User: Which surface of the target, a bacterial YtkA-like domain-containing protein, does this 65-residue minibinder cover?

Target: MKRVHWFLLAVGLALTGCGGGGVGLPPDTTPPVIQSLQVLPDGLIVSGAEILVRVTATDDRAVQTAEVVATYPDGTEGRYAMQADSGSGYRVGFIAQWDMSRATGTALRIQVVVADASGNQATAEKSLSTPLPPPESPF

Starting binder: DYFYYYETPNFTLRLRRLDDKEDGYYKFRIEYEYGGEPVVSLMDLPEKYVRYYAEQIVEYYKKRA

Computed backbone of the complex, before any changes:
């Protein structure tokens, strides 16, 4: 409903290069682990619906970023930075917006990408159902 | 207030026209809920398309076990 304001809270966090304070630490080659993914609502979505995505993820050192990549059924893409929640949780809410008249598929693909500071990544995904446009009459 | 609705014990959908104060289009609001998961969507489409999409939602949830 009135959720677009939350996009602006993540602007202040910039990824800087890995400047590990610990001398002699070996390179981090272990990717993060995604332990859960929840997408609400879980059903048929029409354009304009608010979607909430929650994920829990851990890393042997630290999770640095978490992002939702939404692939809409009209072929467009949205990217939404997730905010840390309590514990190992991350969440984001966004308005799923696409041109339903141009939809060629029946799925909205939600992919979560979690990365640590060394660039190791984990992904998880869930698809939601979406409608096709009405058939056009040639007359 | 509502010009299209559908109700069962575990699924509701309501479609209404909003007050239009912007660009001359009527804005529509679809509200639907299944199993305690509410969805609200605002649409700026002609009414016949909004009705079509409301019917697609109803058809989806009628078939859900």
């Amino acid at each position: 409903m009135k959720r677009v304001h939350w996009f602006l809270l993540a602007v202040g966090l910039a990824l800087t290069g890995c400047g590990g304070g610990g001398v002699g630490l070996p390179p981090d080659t272990t990717p993060p682990v995604i332990q859960s993914l929840q997408v609400l609502p879980d059903g048929l979505i029409v354009s304009g619906a608010e979607i909430l995505v929650r994920v829990t993820a851990t890393d042997d050192r630290a999770v640095q970023t978490a992002e939702v990549v939404a692939t809409y059924p009209d072929g467009t893409e949205g990217r939404y930075a997730m905010q840390a929640d309590s514990g190992s949780g991350y969440r984001v809410g966004f308005i799923a917006q696409w041109d339903m008249s141009r939809a060629t598929g029946t799925a909205l693909r939600i992919q979560v990408v979690v990365a640590d500071a060394s660039g190791n990544q984990a992904t998880a995904e869930k698809s939601l159902s979406t409608p096709l446009p009405p058939p056009e009459s040639p007359f | 207030d509502y010009f299209y609705y559908y109700e069962t014990p575990n699924f509701t959908l309501r479609l209404r026209r909003l007050d239009d104060k912007e660009d001359g289009y009527y804005k529509f609001r679809i509200e639907y809920e299944y199993g305690g998961e509410p969805v609200v969507s605002l649409m700026d489409l002609p009414e016949k398309y909004v009705r079509y999409y409301a019917e697609q939602i109803v058809e989806y949830y009628k078939k859900r076990a």

Reply: It covers the target's loop from Pro41 to Ser47, the start of the next strand, Met100, and a proline-rich stretch near the C-terminus. The binder meets this surface mainly with its fourth strand and its helix. All structures and outcomes here come from a prediction model, so real binding may differ.

User: Take the starting binder as the incumbent, the best design so far. What happens if it receives p.Tyr32Phe and p.Tyr53Glu?

Reply: Strand residue Tyr32 hydrogen-bonds to the backbone of target Leu44, while helix residue Tyr53 rests on target Met100, Pro131 and Pro133. The pair is expected to reduce affinity sharply, and no reliable complex emerges. Phenylalanine lacks the bonding hydroxyl, and glutamate brings charge to a nonpolar patch; either could be responsible.

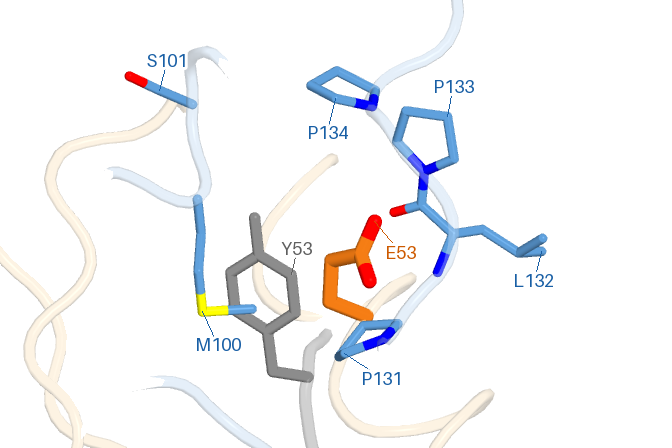
Binder mutation p.Tyr53Glu near target Met100, Pro131 and Pro133, with the old side chain gray, the new one orange and target residues blue. In every panel, a dashed line is a polar contact in that particular model; some don't hold up in repeat predictions, and the text doesn't count them.

User: What about p.Val39Thr with p.Ser41Ala?

Reply: Both sit on the fourth strand. Val39 touches target Pro41; Ser41 touches target Gly48 and hydrogen-bonds to the backbone of target Ser47. Together they are expected to enhance affinity, making this design the incumbent. Thr39 keeps its contact, and Ala41 lies against target Gly48 and Ala49. Backbone hydrogen bonds now join binder Val40 to target Glu50 and binder Leu42 to target Gly48. Closer strand pairing may explain the gain, though neither mutation is isolated.

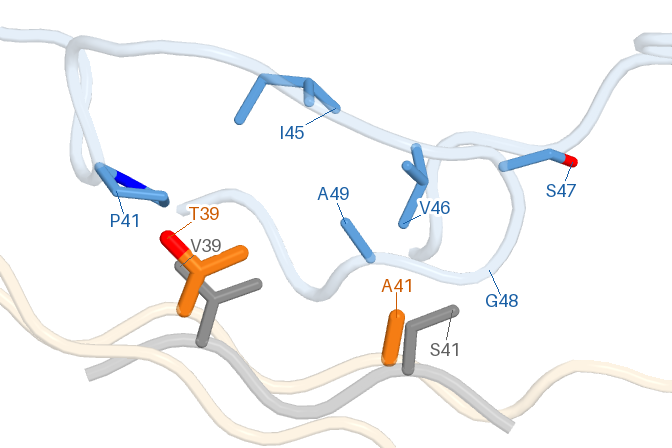
Binder mutations p.Ser41Ala and p.Val39Thr beside target Pro41, Ser47, Gly48 and Ala49.

User: How do p.Tyr32Glu and p.Tyr53Trp fare on top of that?

Reply: These replace the tyrosines that bond to target Leu44 and cover the patch around target Met100. A large reduction in affinity is expected, with no dependable binding arrangement. Glutamate cannot ordinarily donate the hydrogen bond that tyrosine can, and tryptophan may be too bulky.

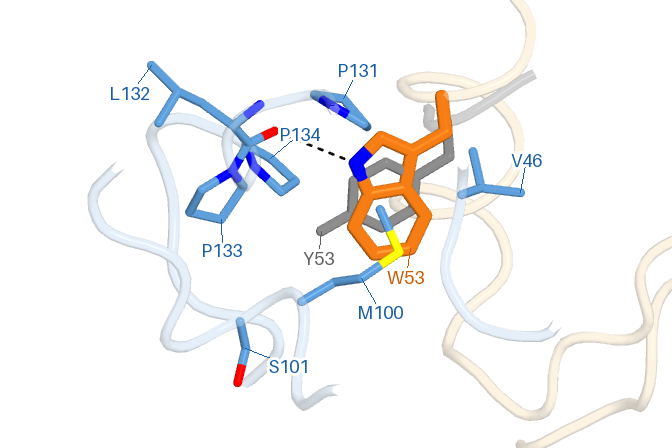
Binder mutation p.Tyr53Trp among target Val46, Met100, Pro131 and Pro133.

User: And p.Tyr25Ile with p.Leu42Glu?

Reply: Tyr25, on the third strand, has no lasting target contact, while Leu42 pairs its backbone with target Gly48. This combination is expected to enhance affinity and becomes the incumbent. Ile25 stays out of contact, and Glu42 only grazes target Ser47 and Gly48. Elsewhere, binder Pro46 reaches target Phe139, binder Tyr53 meets target Pro134, and binder Gln56 replaces Tyr52 in bonding to the backbone of target Leu132. The mutated residues' own contacts don't explain the gain, so it may be indirect.

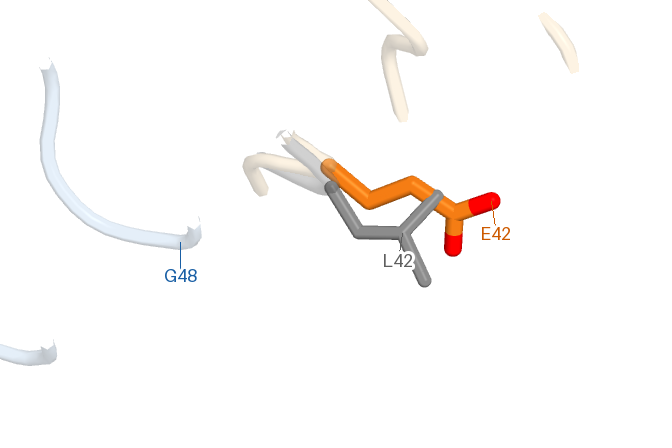
Binder mutation p.Leu42Glu next to target Gly48.

User: What do p.Pro9Glu and p.Val40Ile do?

Reply: Pro9 is in a loop without stable target contact, and Val40 pairs with target Glu50. Affinity is expected to stay about level, so the incumbent remains. Glu9 likewise makes no regular contact, and Ile40 keeps the pairing, presumably because that bond uses only backbone atoms.

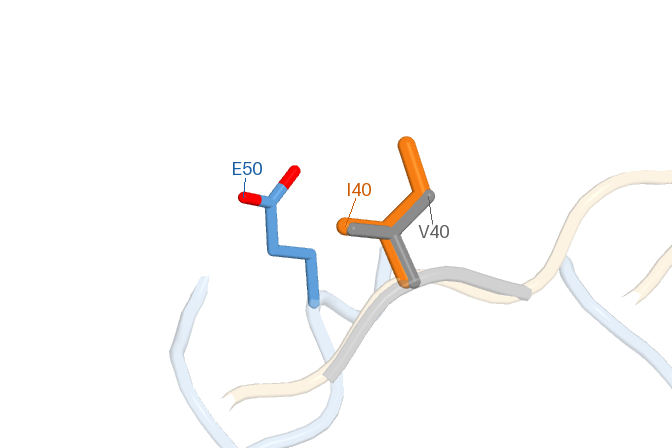
Binder mutation p.Val40Ile next to target Glu50.

User: Suppose the helix takes p.Ile57Thr and p.Tyr61Val.

Reply: Ile57 sits against target Val46, and Tyr61 hydrogen-bonds to the backbone of target Leu44. The changes are expected to reduce affinity greatly, leaving no trustworthy placement. Threonine offers less nonpolar surface and valine has no hydroxyl, so two holds on the same loop probably weaken at once.

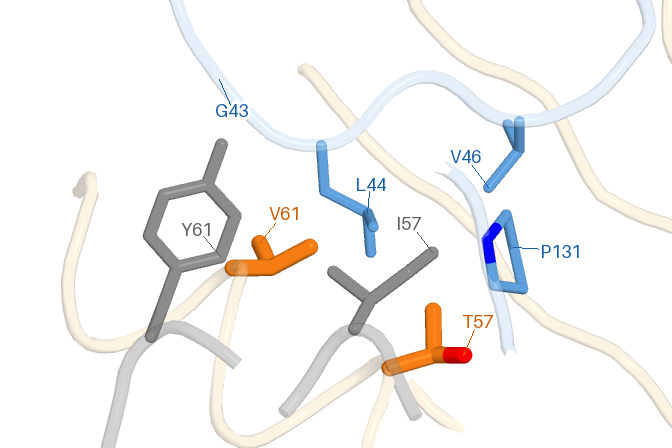
Binder mutations p.Ile57Thr and p.Tyr61Val around target Leu44 and Val46.

User: How about p.Met43Ala with p.Leu45Ile?

Reply: On the fourth strand, Met43 contacts target Val46, and Leu45 just brushes target Met100. Little change in affinity is expected. Ala43 gives up that contact, but Ile45 settles against target Met100 and binder Glu42 pairs with target Gly48. These gains may offset the losses, which include contacts from binder Pro46 and Tyr49 to the target's tail.

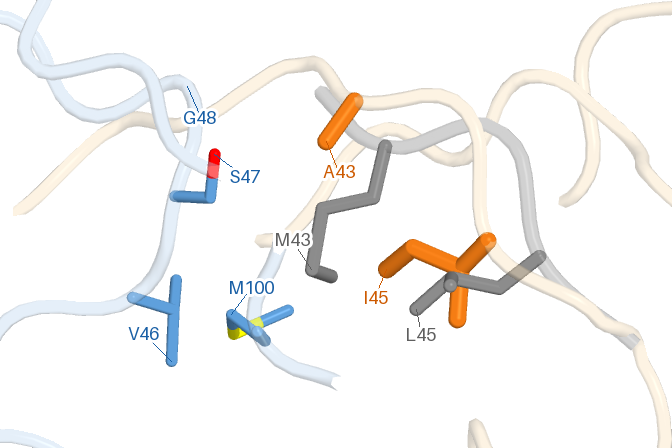
Binder mutations p.Met43Ala and p.Leu45Ile near target Val46, Ser47, Gly48 and Met100.

User: What if p.Met43Asn comes with p.Gln56Asp?

Reply: Met43 touches target Val46. Helix residue Gln56 lies on target Pro131 and Leu132, bonding to the latter's backbone. Here the expected reduction in affinity is large. Asn43 only skims target Ser47, while Asp56 keeps the bond but no longer packs against target Leu132. Since alanine is tolerated at 43, the shorter, charged aspartate is a suspect, though polar asparagine could also be costly.

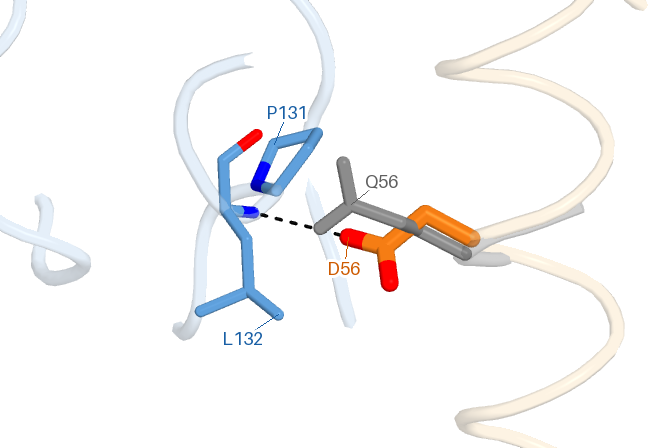
Binder mutation p.Gln56Asp beside target Pro131 and Leu132.

User: And p.Met43Ala paired with p.Arg51Glu?

Reply: Met43 again starts on target Val46, and helix residue Arg51 has no persistent target contact. The design is expected to leave affinity essentially unchanged. Ala43 loses its contact, while binder Glu42 pairs with target Gly48 and binder Leu45 meets target Met100, perhaps compensating. Glu51 stays clear of the target, which probably makes the charge reversal harmless.

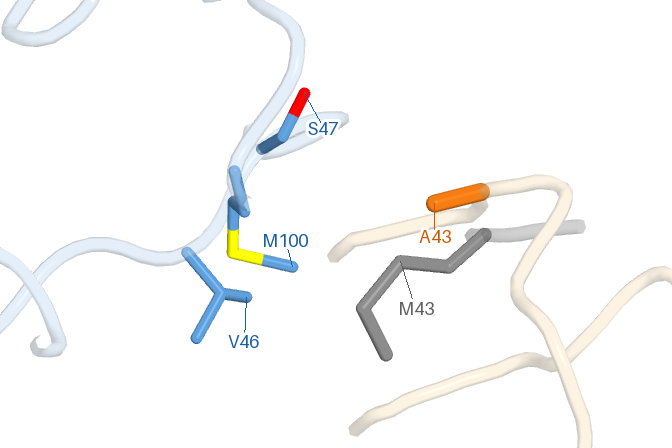
Binder mutation p.Met43Ala near target Val46, Ser47 and Met100.

User: What comes of combining p.Val40Ile and p.Met43Ala?

Reply: Val40 pairs with target Glu50, and Met43 leans on target Val46. Expected affinity roughly matches the incumbent's. Ile40 keeps its backbone bond and also packs against target Glu50. Around Ala43, binder Glu42 and Leu45 make the same adjustments as before, suggesting that the strand can resettle without methionine.

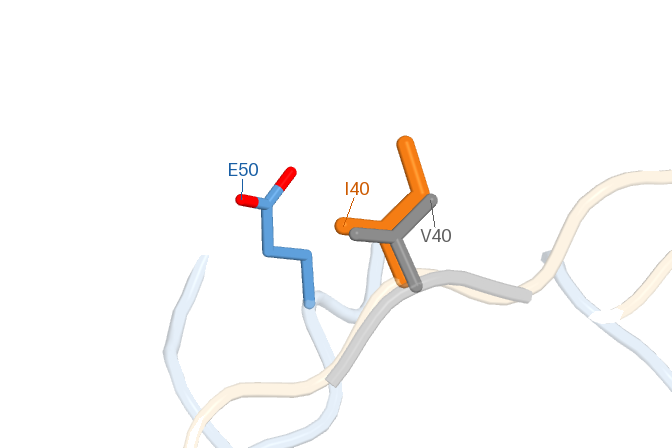
Binder mutation p.Val40Ile alongside target Glu50.

User: What is the effect of p.Pro38Val with p.Tyr60Leu?

Reply: Strand residue Pro38 lightly touches target Pro41, whereas helix residue Tyr60 spans target Gly43, Leu44 and Ser129. These mutations are expected to reduce affinity. Val38 remains marginal, Leu60 retains only target Leu44, and binder Glu37 stops packing against target Pro41. Losing the broad ring is a plausible cause, although removing proline may also shift the strand.

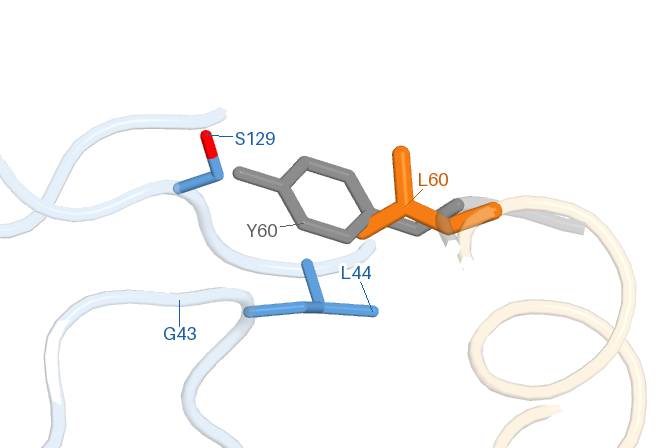
Binder mutation p.Tyr60Leu by target Gly43, Leu44 and Ser129.

User: How does the binder respond to p.Val40Thr and p.Tyr49His?

Reply: Val40 pairs with target Glu50, and helix residue Tyr49 lies across target Pro134, Ser137 and Pro138. No appreciable shift in affinity is expected. Thr40 preserves the pairing, and His49 keeps only target Pro134. A smaller ring against that proline seems sufficient.

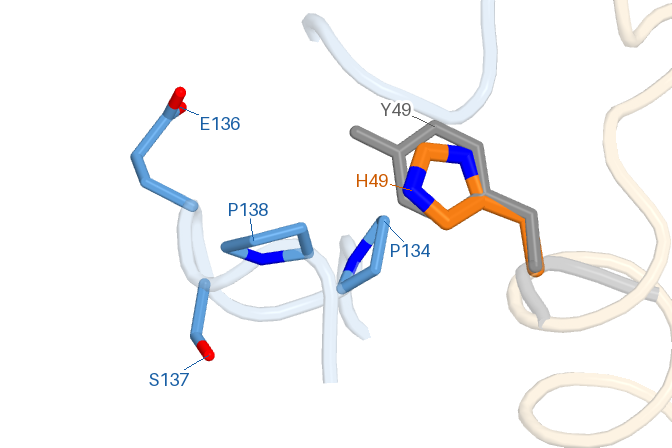
Binder mutation p.Tyr49His near target Pro134, Ser137 and Pro138.

User: What about p.Thr39Val with p.Leu45Ile?

Reply: Thr39 rests on target Pro41, and Leu45 grazes target Met100. Restoring the starting valine in this pairing is expected to reduce affinity. Both replacements keep similar contacts, while the helix's contacts with the target's tail rearrange. Because Ile45 is tolerated alongside Ala43, the loss hints that 39 prefers a polar side chain, though the contacts don't show why.

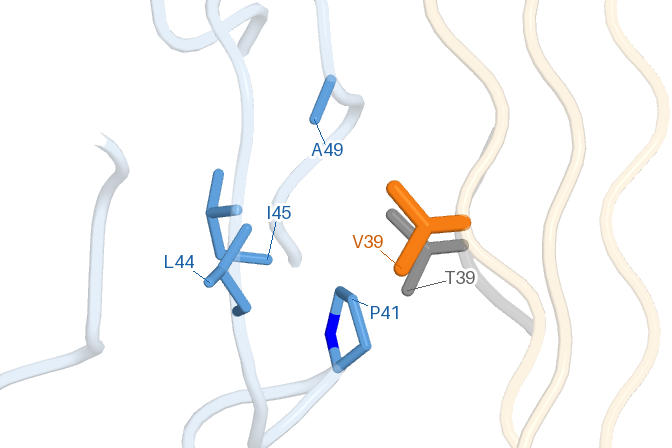
Binder mutation p.Thr39Val near target Pro41, Leu44, Ile45 and Ala49.

User: And p.Pro46Leu with p.Tyr49Leu?

Reply: Pro46, in the loop before the helix, touches target Pro138 and Phe139; Tyr49 covers target Pro134, Ser137 and Pro138. Affinity is expected to fall steeply, and the binder finds no convincing position. Proline may shape the turn, or 49 may need a ring. The target Phe139 contact is an unlikely sole explanation, since several designs lose it at little cost.

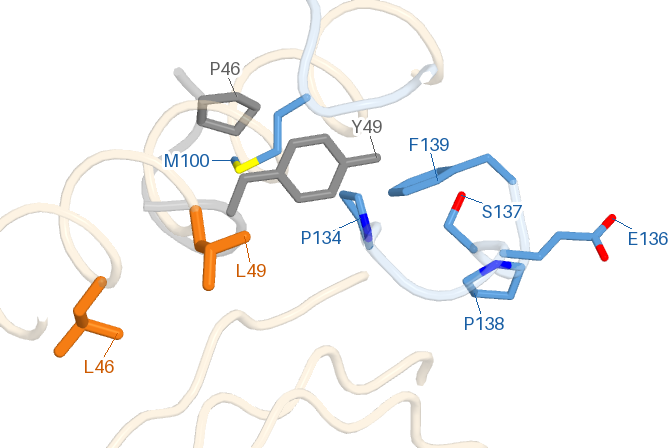
Binder mutations p.Tyr49Leu and p.Pro46Leu beside target Pro134, Ser137, Pro138 and Phe139.

User: What happens with p.Thr39His and p.Lys48Leu?

Reply: Thr39 contacts target Pro41, while Lys48 on the helix has no settled target partner. The pair is expected neither to enhance nor to reduce affinity noticeably. His39 keeps the contact and hydrogen-bonds to the backbone of target Asp42; Leu48 just reaches target Pro138. This fits a polar preference at 39, although the extra bond brings no evident advantage.

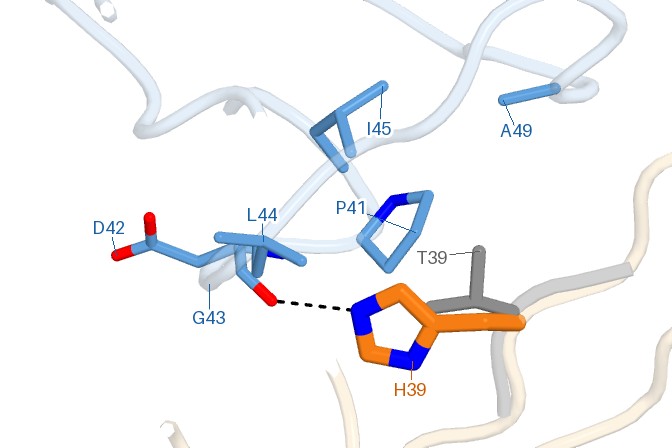
Binder mutation p.Thr39His by target Pro41 and Asp42.

User: How do p.Leu45Tyr and p.Ile57Phe turn out?

Reply: Leu45 makes slight contact with target Met100, and Ile57 fits against target Val46. They are expected to reduce affinity markedly. Tyr45 packs against target Met100 and bonds to its backbone, while Phe57 touches target Leu44 and Val46. However, binder Glu37 loses target Pro41 and Asp42, and binder Val40 unpairs from target Glu50. The added bulk may lever the strand away.

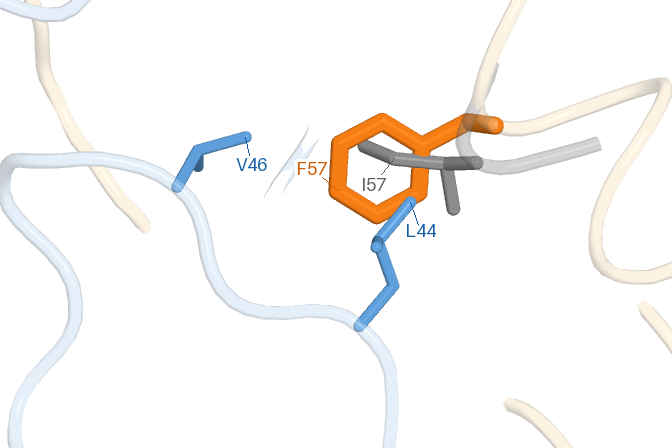
Binder mutation p.Ile57Phe against target Leu44 and Val46.

User: What about p.Leu45Phe with p.Tyr53Leu?

Reply: Leu45 skims target Met100, and Tyr53 covers target Met100, Pro131 and Pro134. Affinity is expected to hold about steady. Phe45 packs on target Met100, and Leu53 meets target Val46, Met100 and Pro131. Nonpolar coverage may thus suffice at 53, at least beside Phe45. Tolerance of this ring also points toward Phe57, or the Tyr45 hydroxyl, in the previous design's decline.

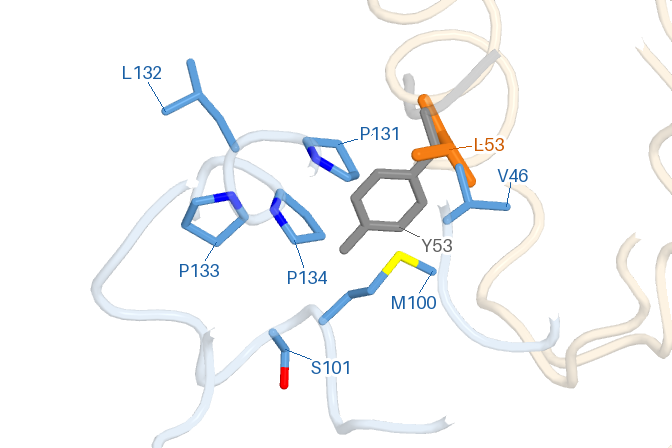
Binder mutation p.Tyr53Leu among target Val46, Met100, Pro131 and Pro134.

User: Which design comes out best overall?

Reply: The incumbent carrying p.Tyr25Ile, p.Val39Thr, p.Ser41Ala and p.Leu42Glu. Together these are expected to enhance affinity greatly over the start, and the modelled interface is confident.

Final binder: DYFYYYETPNFTLRLRRLDDKEDGIYKFRIEYEYGGEPTVAEMDLPEKYVRYYAEQIVEYYKKRA

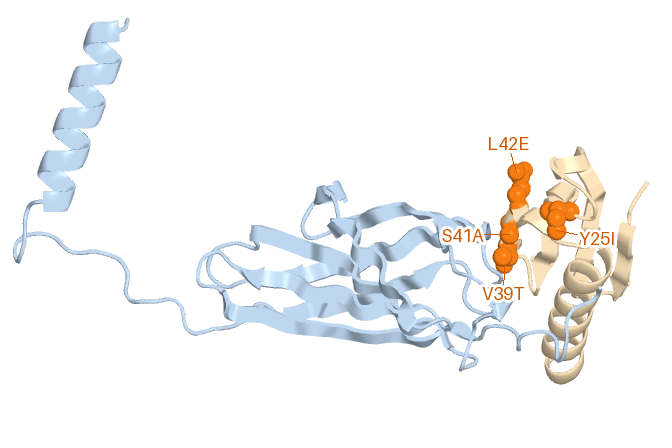
The whole final complex, with the target pale blue, the binder pale orange and side chains that differ from the start as orange spheres.

User: So what does this target want from a binder?

Reply: The predictions favor a binder strand paired with the target's, with small Ala41 against target Gly48 and Ala49, a polar residue at 39, and Glu37 bonding to target Asp42. On the target's loop, they favor binder Tyr32 and Tyr61 bonding to the backbone of target Leu44, with the broad ring of binder Tyr60 nearby and a medium-sized nonpolar residue, binder Ile57, on target Val46. Along the proline-rich tail, they favor binder Pro46, a ring at 49, Tyr52, tyrosine or leucine at 53, and Gln56.

Binder position 40 accepts valine, isoleucine or threonine, and 43 accepts alanine. The changes to avoid, each seen only within a pair, are replacing the tyrosines at 32, 60 or 61, making 57 polar or bulky, putting acidic residues at 53 or 56, and placing leucines at 46 and 49. Extra local contacts are not expected to help if they come at the cost of the strand pairing.